# Refining a minibinder against a DUF1731 domain-containing protein, change by change

The target is a DUF1731 domain-containing protein from Actinomycetes; DUF stands for "domain of unknown function". The sequence used here may be a single domain of it.

Target sequence: MAPSRRWSPLTKVGVGSRLGTGGQYWPWIALEDEVGAIVHLATADDVSGPVNLAGPEPAVAERITRRVAEDLHRPYLFRVPAFALRAVLKDAADEMLLSNQRMEPTKLLESGYAFRYTRAEDAVDAAF

The binder is a 74-residue minibinder, and the working design at the outset is this one.

Starting binder sequence: EKLRAEFFAPVVFDKDKGGFIAPEGPPPSFPREEFEEVKDKELDRRGITGEEREKISALLDQHYDFVKALAESQ

Computed backbone of the complex, before any changes:
């Protein structure tokens, strides 16, 4: 089976390659936790304002893409420089792949939500 | 490996404004079937029925449509 549908964007942009420096933070969350968090927050009366729906351990892009490559049994050999991503993907390169966003789910955790998947690699493995 | 093999990108949820905001980063994609299974499971676990279930289910459908549109815009 080809990679799951959750990883289609990564497949399109070259799984097995470091994208830019690889040190940009990619927010992540498992499907079970995102759905569960939304239901939890929709029924909570004491939570207001913006809430980050992200996994509790921030992860850099290289950590995620390397684990995807390992799970697909592909080598992790190449780096795609930022200018190449921008040439192909234009604004989407910066919006999707090169952005550096360290999301921590502080309000979600304080509201009492218990994560099923607490590590990025666990969420990646669950996709396979 | 369907449900257990799925990974999902984070969003910012604002309950008061009723909306989703995508952070920058790779958007996910996921099968509608697996989303529906997880949705029903979570609503069942919490005993949510009736009008409340319809409202929360619509919010979750709005979330799915948002994430799918984001993934397809690549």
């Amino acid at each position: 089976m080809a990679p799951s549908r959750r990883w289609s964007p990564l497949t399109k942009v070259g799984v097995g390659s470091r994208l830019g420096t690889g040190g940009q933070y990619w927010p992540w969350i498992a499907l079970e936790d995102e759905v569960g968090a939304i239901v939890h927050l929709a029924t909570a009366d004491d939570v207001s304002g913006p809430v980050n729906l992200a996994g509790p351990e921030p992860a850099v892009a290289e950590r995620i893409t390397r684990r995807v490559a390992e799970d697909l049994h592909r080598p992790y050999l190449f780096r795609v420089p930022a200018f190449a991503l921008r040439a192909v993907l234009k604004d989407a390169a910066d919006e999707m792949l090169l952005s550096n966003q360290r999301m921590e789910p502080t309000k979600l955790l304080e509201s009492g939500y218990a994560f099923r998947y607490t590590r990025a690699e666990d969420a990646v493995d669950a996709a396979f | 490996e369907k449900l257990r093999a799925e990974f999902f990108a984070p969003v910012v949820f604002d309950k008061d404004k009723g909306g989703f905001i995508a952070p920058e980063g790779p958007p996910p994609s996921f099968p509608r079937e697996e989303f529906e299974e997880v949705k029903d499971k979570e609503l069942d676990r919490r005993g949510i029925t009736g009008e409340e279930r319809e409202k929360i289910s619509a919010l979750l459908d709005q979330h799915y449509d948002f994430v799918k549109a984001l993934a397809e815009s690549q």

Everything said here about structure and binding comes from computer predictions, not from laboratory measurements. Whether any of these designs binds in reality is unknown.

The site on the target is mostly greasy, with charge at its edges. Its centre is a helix carrying target Leu31, Val35, Ile38, Val39 and Leu41, with the acidic Glu32 and Glu34 among them. Beside it lie an edge strand (target Pro50 to Asn52), a loop rich in aromatics (target Trp26 to Ala30) and a small nonpolar patch around target Ala123 to Ala127.

The starting binder meets this site in three ways. Its Val11 and Phe13 pair backbone to backbone with target Leu53 and Val51. Its two helices lay Phe35, Val38, Leu43, Ile56, Leu59 and Leu60 along the central target helix. Its N-terminal loop, including Glu6 and Phe7, reaches towards the aromatic loop and the alanine patch.

## p.Glu6Asp + p.Ser29Leu + p.Leu60Ile

This triple mutant is predicted to diminish binding, so the working design stays as it is. Binder Glu6 sits in the N-terminal loop and only grazes target Leu31, Ala123 and Ala127; Asp6 grazes Ile29 instead. Binder Ser29, in a loop, hydrogen-bonds through its side chain to the backbone of target Arg5, and Leu29 loses that bond for a light touch on Arg6. On the second helix, Leu60 packs against target Val35 and Ile38, while Ile60 keeps only Val35. A new salt bridge from binder Arg4 to target Glu32 does not make up the difference. The likely reason is the combined loss of contact, but the three changes come together and none can be singled out.

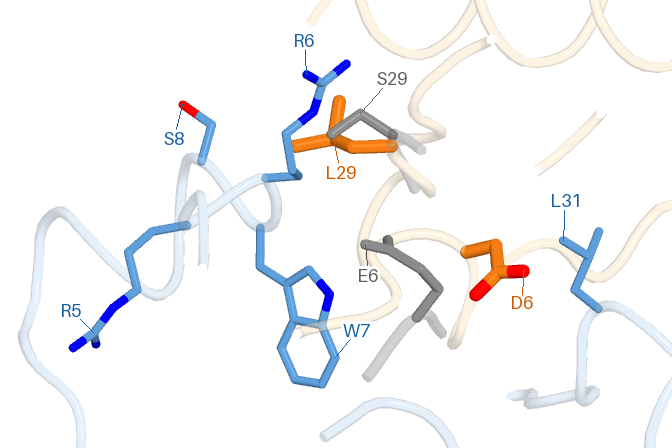
Close-up of p.Glu6Asp and p.Ser29Leu, with the old binder laid onto the new pose, old side chains gray, new ones orange and target residues, including Arg5, Arg6 and Leu31, blue. These views use one predicted model apiece and draw its polar contacts as dashes; only those that persist from model to model count as bonds in the text.

## p.Lys39Val

This mutant is predicted to leave binding about level, and the change is not kept. Binder Lys39 lies on the first helix, where it makes only slight contact with target Val35. Val39 packs against that same valine, and its neighbours Phe35 and Glu42 pick up contacts with target Leu31 and Val39. Valine is a sensible match for a nonpolar neighbour, but one more small contact probably adds little to a helix that is already well packed.

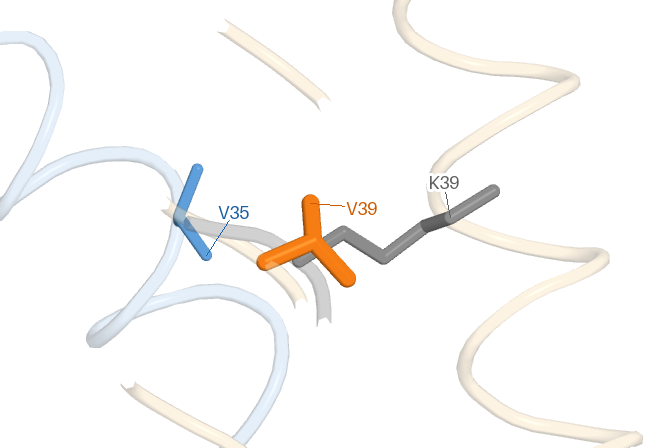
Close-up of p.Lys39Val beside target Val35.

## p.Phe8Ile + p.Lys15Tyr + p.Ser29Thr

Predicted binding hardly moves with this mutant, and the working design is unchanged. In the N-terminal loop, Phe8 skims target Trp28 and Ile29, whereas Ile8 packs on Ile29. Binder Lys15, in the loop after the pairing strand, hydrogen-bonds to the backbone of target Leu41 and Ala44 and packs on Ala42. Tyr15 keeps the bond to Leu41, spreads over Leu41, Val47, Ser48 and Val51, and adds a backbone pairing with Gly49. Against that, Thr29 loses the bond to the backbone of Arg5, and binder Asp14 and Asp16 each lose a packing contact on the target loop at Ser48 and Gly49. Gains and losses probably offset each other.

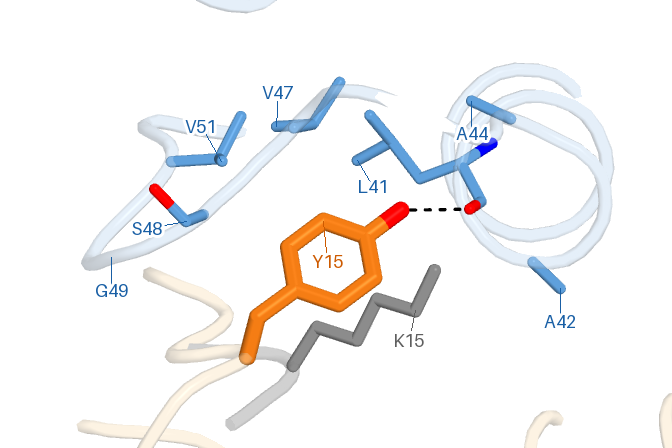
Close-up of p.Lys15Tyr among target residues including Leu41, Val47, Ser48 and Val51.

## p.Phe7Met

Swapping this aromatic is predicted to make no real difference to binding, and Phe7 stays. It sits in the N-terminal loop and packs on target Trp28 and Ala123. Met7 gives up both and merely brushes Pro9 and Ile29. Lost packing would suggest a weaker design, so the contacts alone do not explain the level result.

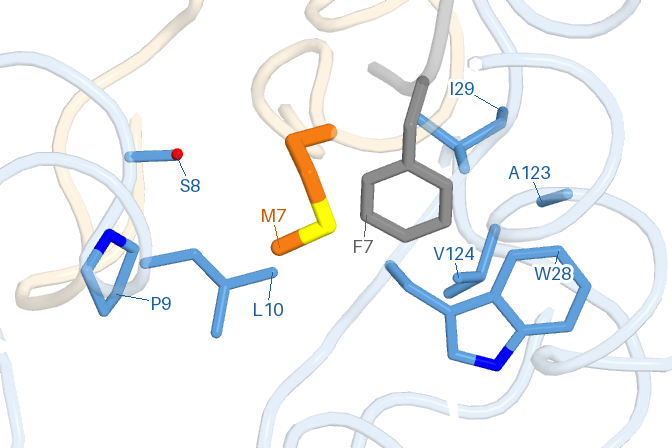
Close-up of p.Phe7Met near target residues including Pro9, Trp28, Ile29 and Ala123.

## p.Glu6Ile

This mutant is predicted to boost binding, and Ile6 joins the working design. The position is the one that grazes target Leu31, Ala123 and Ala127 as a glutamate. As isoleucine it packs firmly on target Val124 and Ala127, and the neighbouring Phe7 gains a contact with Trp26. One backbone hydrogen bond, from binder Glu24 to target Gln101, is lost. The change is made alone, so the gain belongs to it. The likely reason is polarity: a charged side chain finds no partner in this nonpolar patch, while a greasy one fits in.

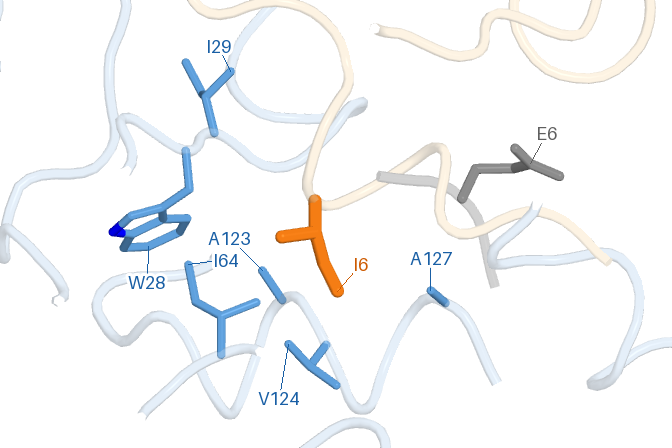
Close-up of p.Glu6Ile, with the old binder laid onto the new pose, near target residues including Ala123, Val124 and Ala127.

## p.Phe7His + p.Pro28Gln + p.His63Tyr

Together these changes are predicted to boost binding, and all three are carried forward. In the working design Phe7 packs on target Leu10, Trp26 and Ile64. His7 trades that for a hydrogen bond to target Glu34, packing on the same residue, and a backbone pairing with Ile29. Pro28, in a binder loop, has no lasting contact, whereas Gln28 packs on target Trp7. On the second helix, Tyr63 does what His63 did, hydrogen-bonding to Glu34 and packing on Glu34 and Ile38.

The binder also shifts in its modelled pose. Phe8 now packs on target Trp7 and Trp28, and Ala5 on Leu31, while Val11 loses its packing on Leu53. A polar histidine next to an acidic glutamate is a plausible contributor, but the trio is not separated, so the credit stays shared.

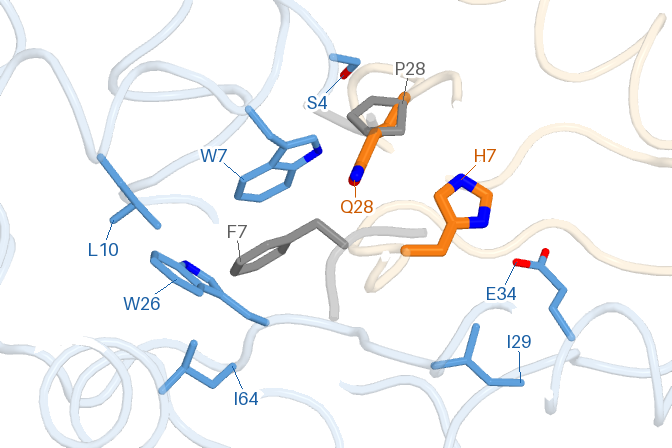
Close-up of p.Phe7His and p.Pro28Gln near target residues including Trp7, Trp26 and Glu34.

## p.Arg46Gln

On its own this change is predicted to keep binding where it was, and Arg46 stays for now. The residue is on the first helix, packed on target Val39. Gln46 keeps that packing and adds a side-chain hydrogen bond to the backbone of target Gly36. Binder Ile48 also gains contact with Val39, while Pro10 loses Ala54. The new bond looks favourable, yet by itself it seems too small to matter.

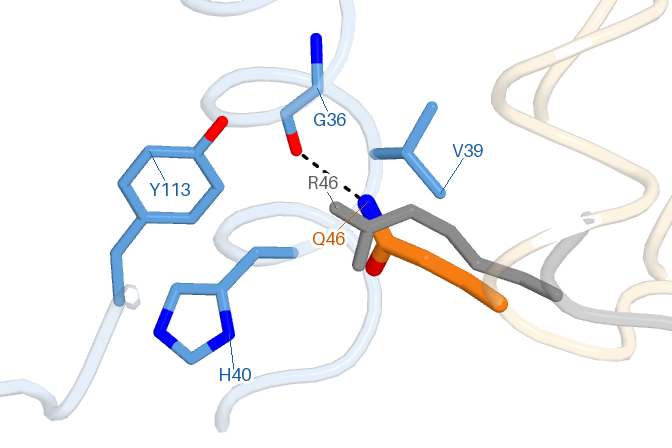
Close-up of p.Arg46Gln near target residues including Gly36, Val39 and His40.

## p.Glu52Gln

No shift in binding is predicted for this mutant, and the working design keeps Glu52. The residue sits on the second helix at the rim of the interface, lightly touching target Thr43. Gln52 touches it just as lightly. Removing a charge probably matters little where there is so little contact.

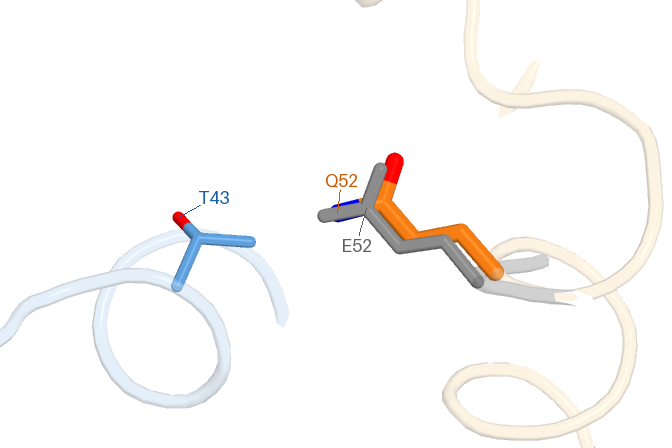
Close-up of p.Glu52Gln beside target Thr43.

## p.Lys2Pro + p.Glu42Asn + p.Arg46Gln

This mutant is predicted to boost binding, and all three changes enter the working design. Binder Glu42, on the first helix, packs on target Val35 and Gly36 and forms a salt bridge with Arg116, but it also sits close to the like-charged Glu32. Asn42 keeps the packing, gives up the salt bridge, and hydrogen-bonds through its side chain to the backbone of Glu32. Gln46 again reaches the backbone of Gly36. Near the N-terminus, Lys2 has only faint contact with target Ala126 and Phe128, and Pro2 has none that lasts.

Since p.Arg46Gln alone is level, the gain probably needs at least one of the other two. Relief of the repulsion between Glu42 and Glu32 is a reasonable guess, though nothing here isolates it.

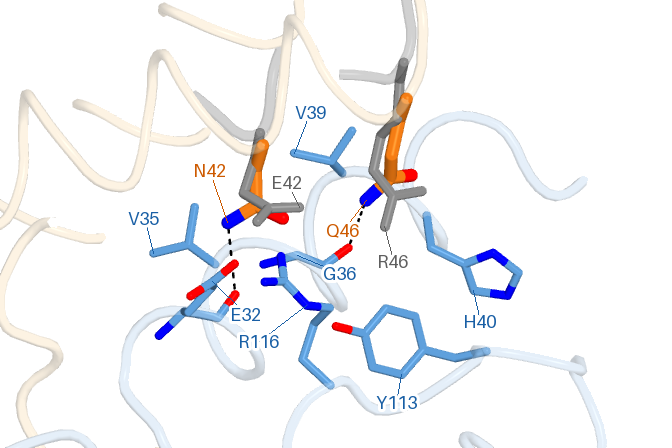
Close-up of p.Glu42Asn and p.Arg46Gln near target residues including Glu32, Val35, Gly36 and Arg116.

## p.Ile56Val

Trimming this side chain is predicted to have next to no effect on binding, and Ile56 remains. It sits on the second helix and packs on target Val39 and Ala42. Val56 keeps Val39 but loses Ala42, which binder Lys15 then covers. Both side chains are nonpolar and differ little in size, which probably accounts for the small effect.

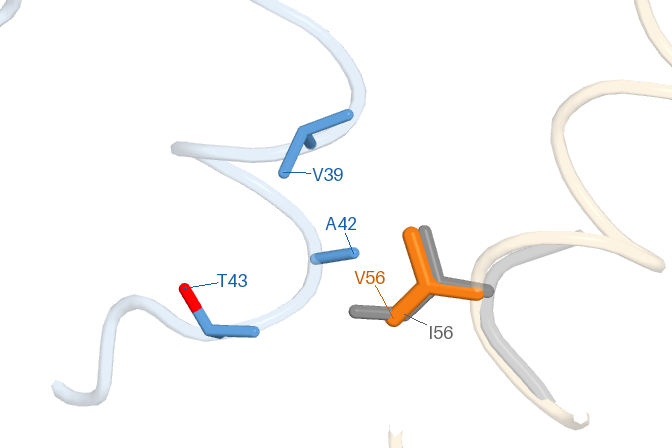
Close-up of p.Ile56Val near target Val39, Ala42 and Thr43.

## p.Glu52Gln, in the updated working design

Tried again in the new background, this change is once more predicted to leave binding flat, and it is not adopted. Both side chains only skim target Thr43. Elsewhere, binder Arg45 loses its packing on target Arg116, while Lys15 and Gln28 gain contacts with Ala42 and Arg6. The same inference holds: this rim position has little influence.

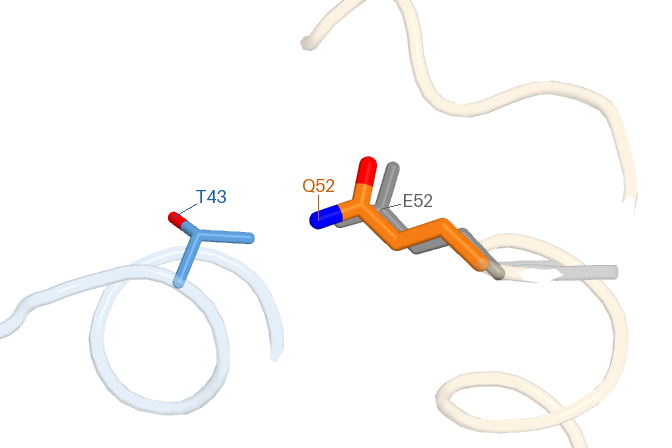
Close-up of p.Glu52Gln beside target Thr43, in the updated working design.

## p.Val12Ile + p.Glu24Asn + p.Pro26Lys

This combination is predicted to bind about as well as the working design, which stays in place. Val12, on the pairing strand, packs on target Pro50 and Val51, and Ile12 does the same. In the next loop, Asn24 makes a backbone hydrogen bond to target Gln101 and packs on it, where Glu24 only touches it. Pro26 packs on target Glu95 and Met96, but Lys26 makes only light contact with them. Although lysine is opposite in charge to Glu95, no salt bridge is modelled. The gain at 24 and the loss at 26 may cancel.

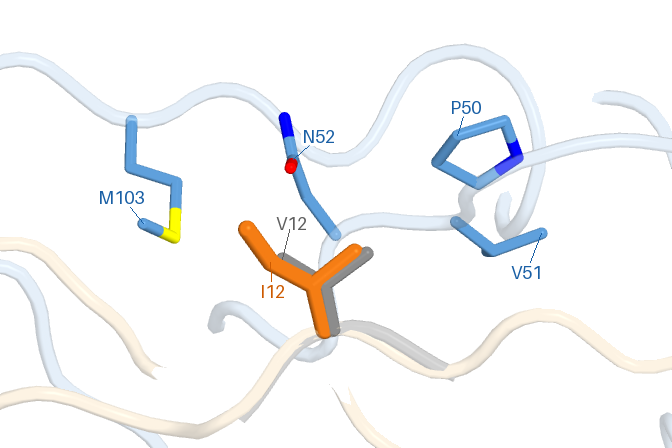
Close-up of p.Val12Ile near target residues including Pro50 and Val51.

## p.Phe30Met + p.Leu43Met + p.Gln46Lys

Here too, predicted binding is essentially unaltered, and none of the changes is kept. Met30, in a binder loop, packs on target Leu31 just as Phe30 does. On the first helix, Met43 loosens the packing that Leu43 has on target Val39. Lys46 loses the hydrogen bond to the backbone of Gly36 and only skims Val39, His40 and Thr43. His7 also loses its packing on Glu34. Several contacts weaken without a predicted cost, and the few gained elsewhere, such as Pro10 on Leu53, do not clearly explain why.

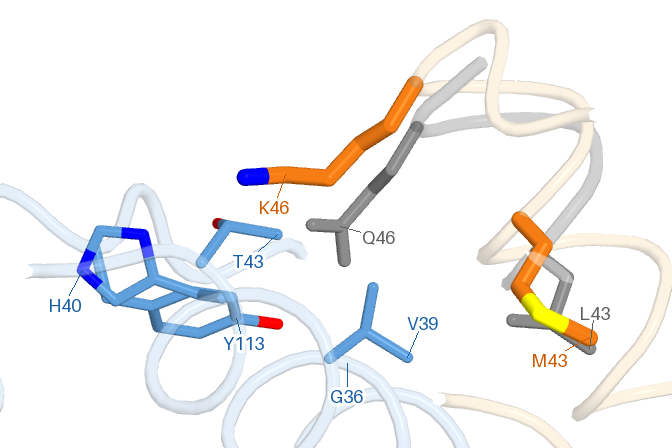
Close-up of p.Gln46Lys and p.Leu43Met near target residues including Gly36, Val39 and His40.

## p.Asp16Leu + p.Gly25Ser + p.Glu52Val

The prediction for this mutant is neutral, and the working design stands. Asp16, in a loop, packs on target Ser48 and hydrogen-bonds through its side chain to the backbone of Gly49. Leu16 keeps the packing but, being nonpolar, cannot keep the bond. Ser25 gains hydrogen bonds to the backbone of Glu95 and to Gln101, where Gly25 has only light contact. Val52 loses even the faint touch on Thr43. One polar contact is probably exchanged for another.

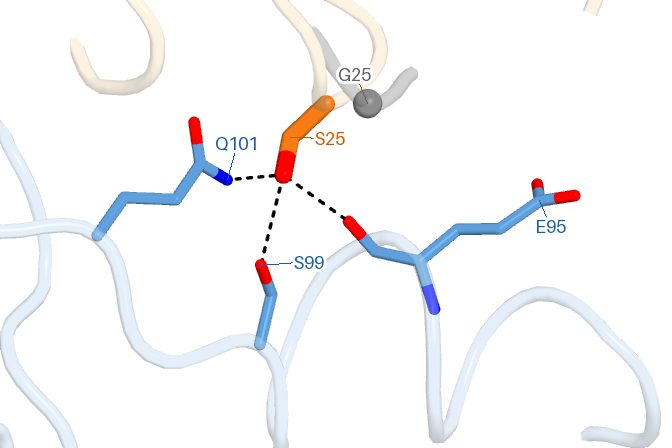
Close-up of p.Gly25Ser near target Glu95, Ser99 and Gln101.

## p.Leu3Asn + p.Val12Ile + p.Val38Leu

This mutant is predicted to bind on a par with the working design, so its changes are dropped. Leu3, near the N-terminus, barely meets target Ala126 and Ala127, and Asn3 has no steady contact at all. Ile12 again packs on Pro50 and Val51 as valine does. On the first helix, Leu38 keeps target Leu31 and Glu32 but loses Val35. The nonpolar swaps are conservative, which fits a small effect.

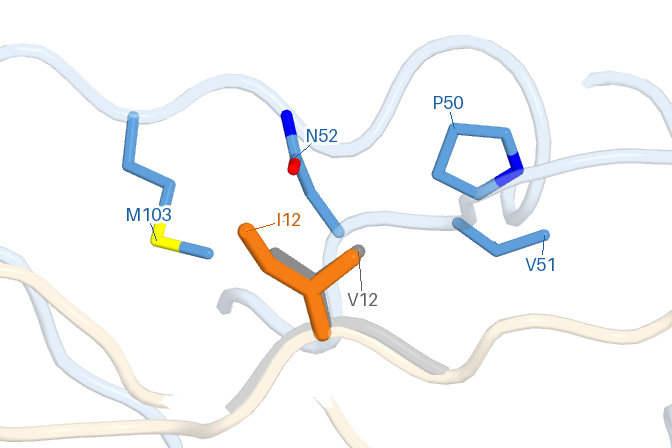
Close-up of p.Val12Ile near target residues including Pro50 and Val51, from the mutant that also carries p.Leu3Asn and p.Val38Leu.

## p.Val11Leu

Lengthening this side chain is predicted to leave binding steady, and Val11 stays. The residue works through its backbone, which hydrogen-bonds to target Glu34 and pairs with Leu53. Leu11 keeps both bonds, and binder Pro10 gains a contact with Trp28. A change of side chain probably matters little where the backbone does the work.

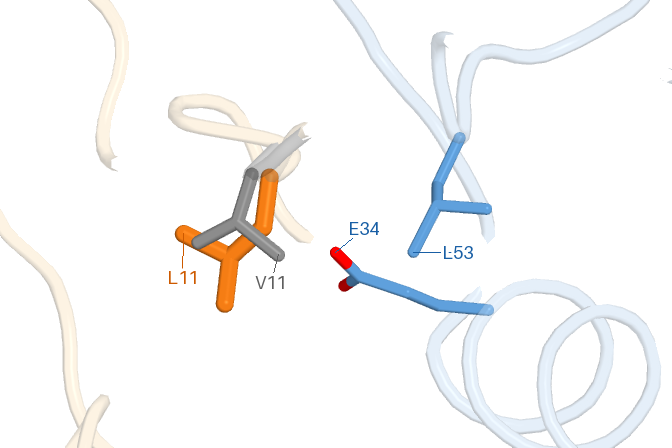
Close-up of p.Val11Leu near target Glu34 and Leu53.

## p.Arg4Pro

This mutant is predicted to cause no clear change in binding, and Arg4 is retained. In the N-terminal loop, Arg4 forms a salt bridge with target Glu32, hydrogen-bonds to Tyr117 and packs on Ala126. Pro4 loses all three and lightly touches Leu31. Such a loss would be expected to cost something, and the contacts do not explain why it doesn't.

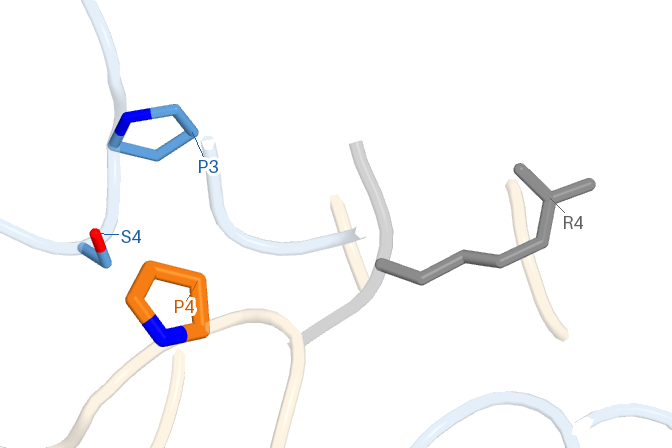
Close-up of p.Arg4Pro, with the old binder laid onto the new pose, near target Pro3 and Ser4.

## The final design

The best design is the one that carries p.Lys2Pro, p.Glu6Ile, p.Phe7His, p.Pro28Gln, p.Glu42Asn, p.Arg46Gln and p.His63Tyr. It is predicted to bind far better than the starting design, and its interface is modelled with confidence.

Final binder sequence: EPLRAIHFAPVVFDKDKGGFIAPEGPPQSFPREEFEEVKDKNLDRQGITGEEREKISALLDQYYDFVKALAESQ

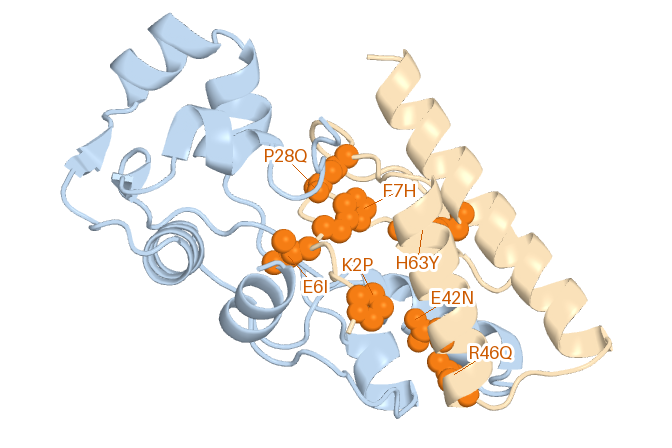
The whole final complex, with the target pale blue, the binder pale orange, and the side chains that differ from the start shown as orange spheres.

## What this target wants from a binder

The predictions favor a nonpolar side chain at binder position 6, facing the target's alanine and valine patch. This is the clearest lesson, because p.Glu6Ile is tested alone. Keeping an acid there, as in p.Glu6Asp, appears only in a mutant predicted to be worse, alongside two other changes.

Around the acidic target residues Glu32 and Glu34, the predictions lean towards neutral polar side chains that can hydrogen-bond. His7, Tyr63 and Asn42 all fit, but each arrives in a group, so their separate worth is unproven. An acid at position 42, close to Glu32, is best avoided on the same cautious terms.

Along the central target helix, positions 35, 38, 43, 56, 59 and 60 carry the nonpolar packing. Valine at 56 is tolerated, as are leucine at 38 and methionine at 43 within their groups. Leucine is the safer choice at 60, since isoleucine appears only in the weaker triple mutant. On the pairing strand, 12 accepts valine or isoleucine, and 11 accepts valine or leucine while its backbone bonds hold.

Positions 46 and 52 are forgiving, and effort there is likely to return little. Finally, counting contacts is not enough: p.Phe7Met and p.Arg4Pro both lose several with no predicted penalty.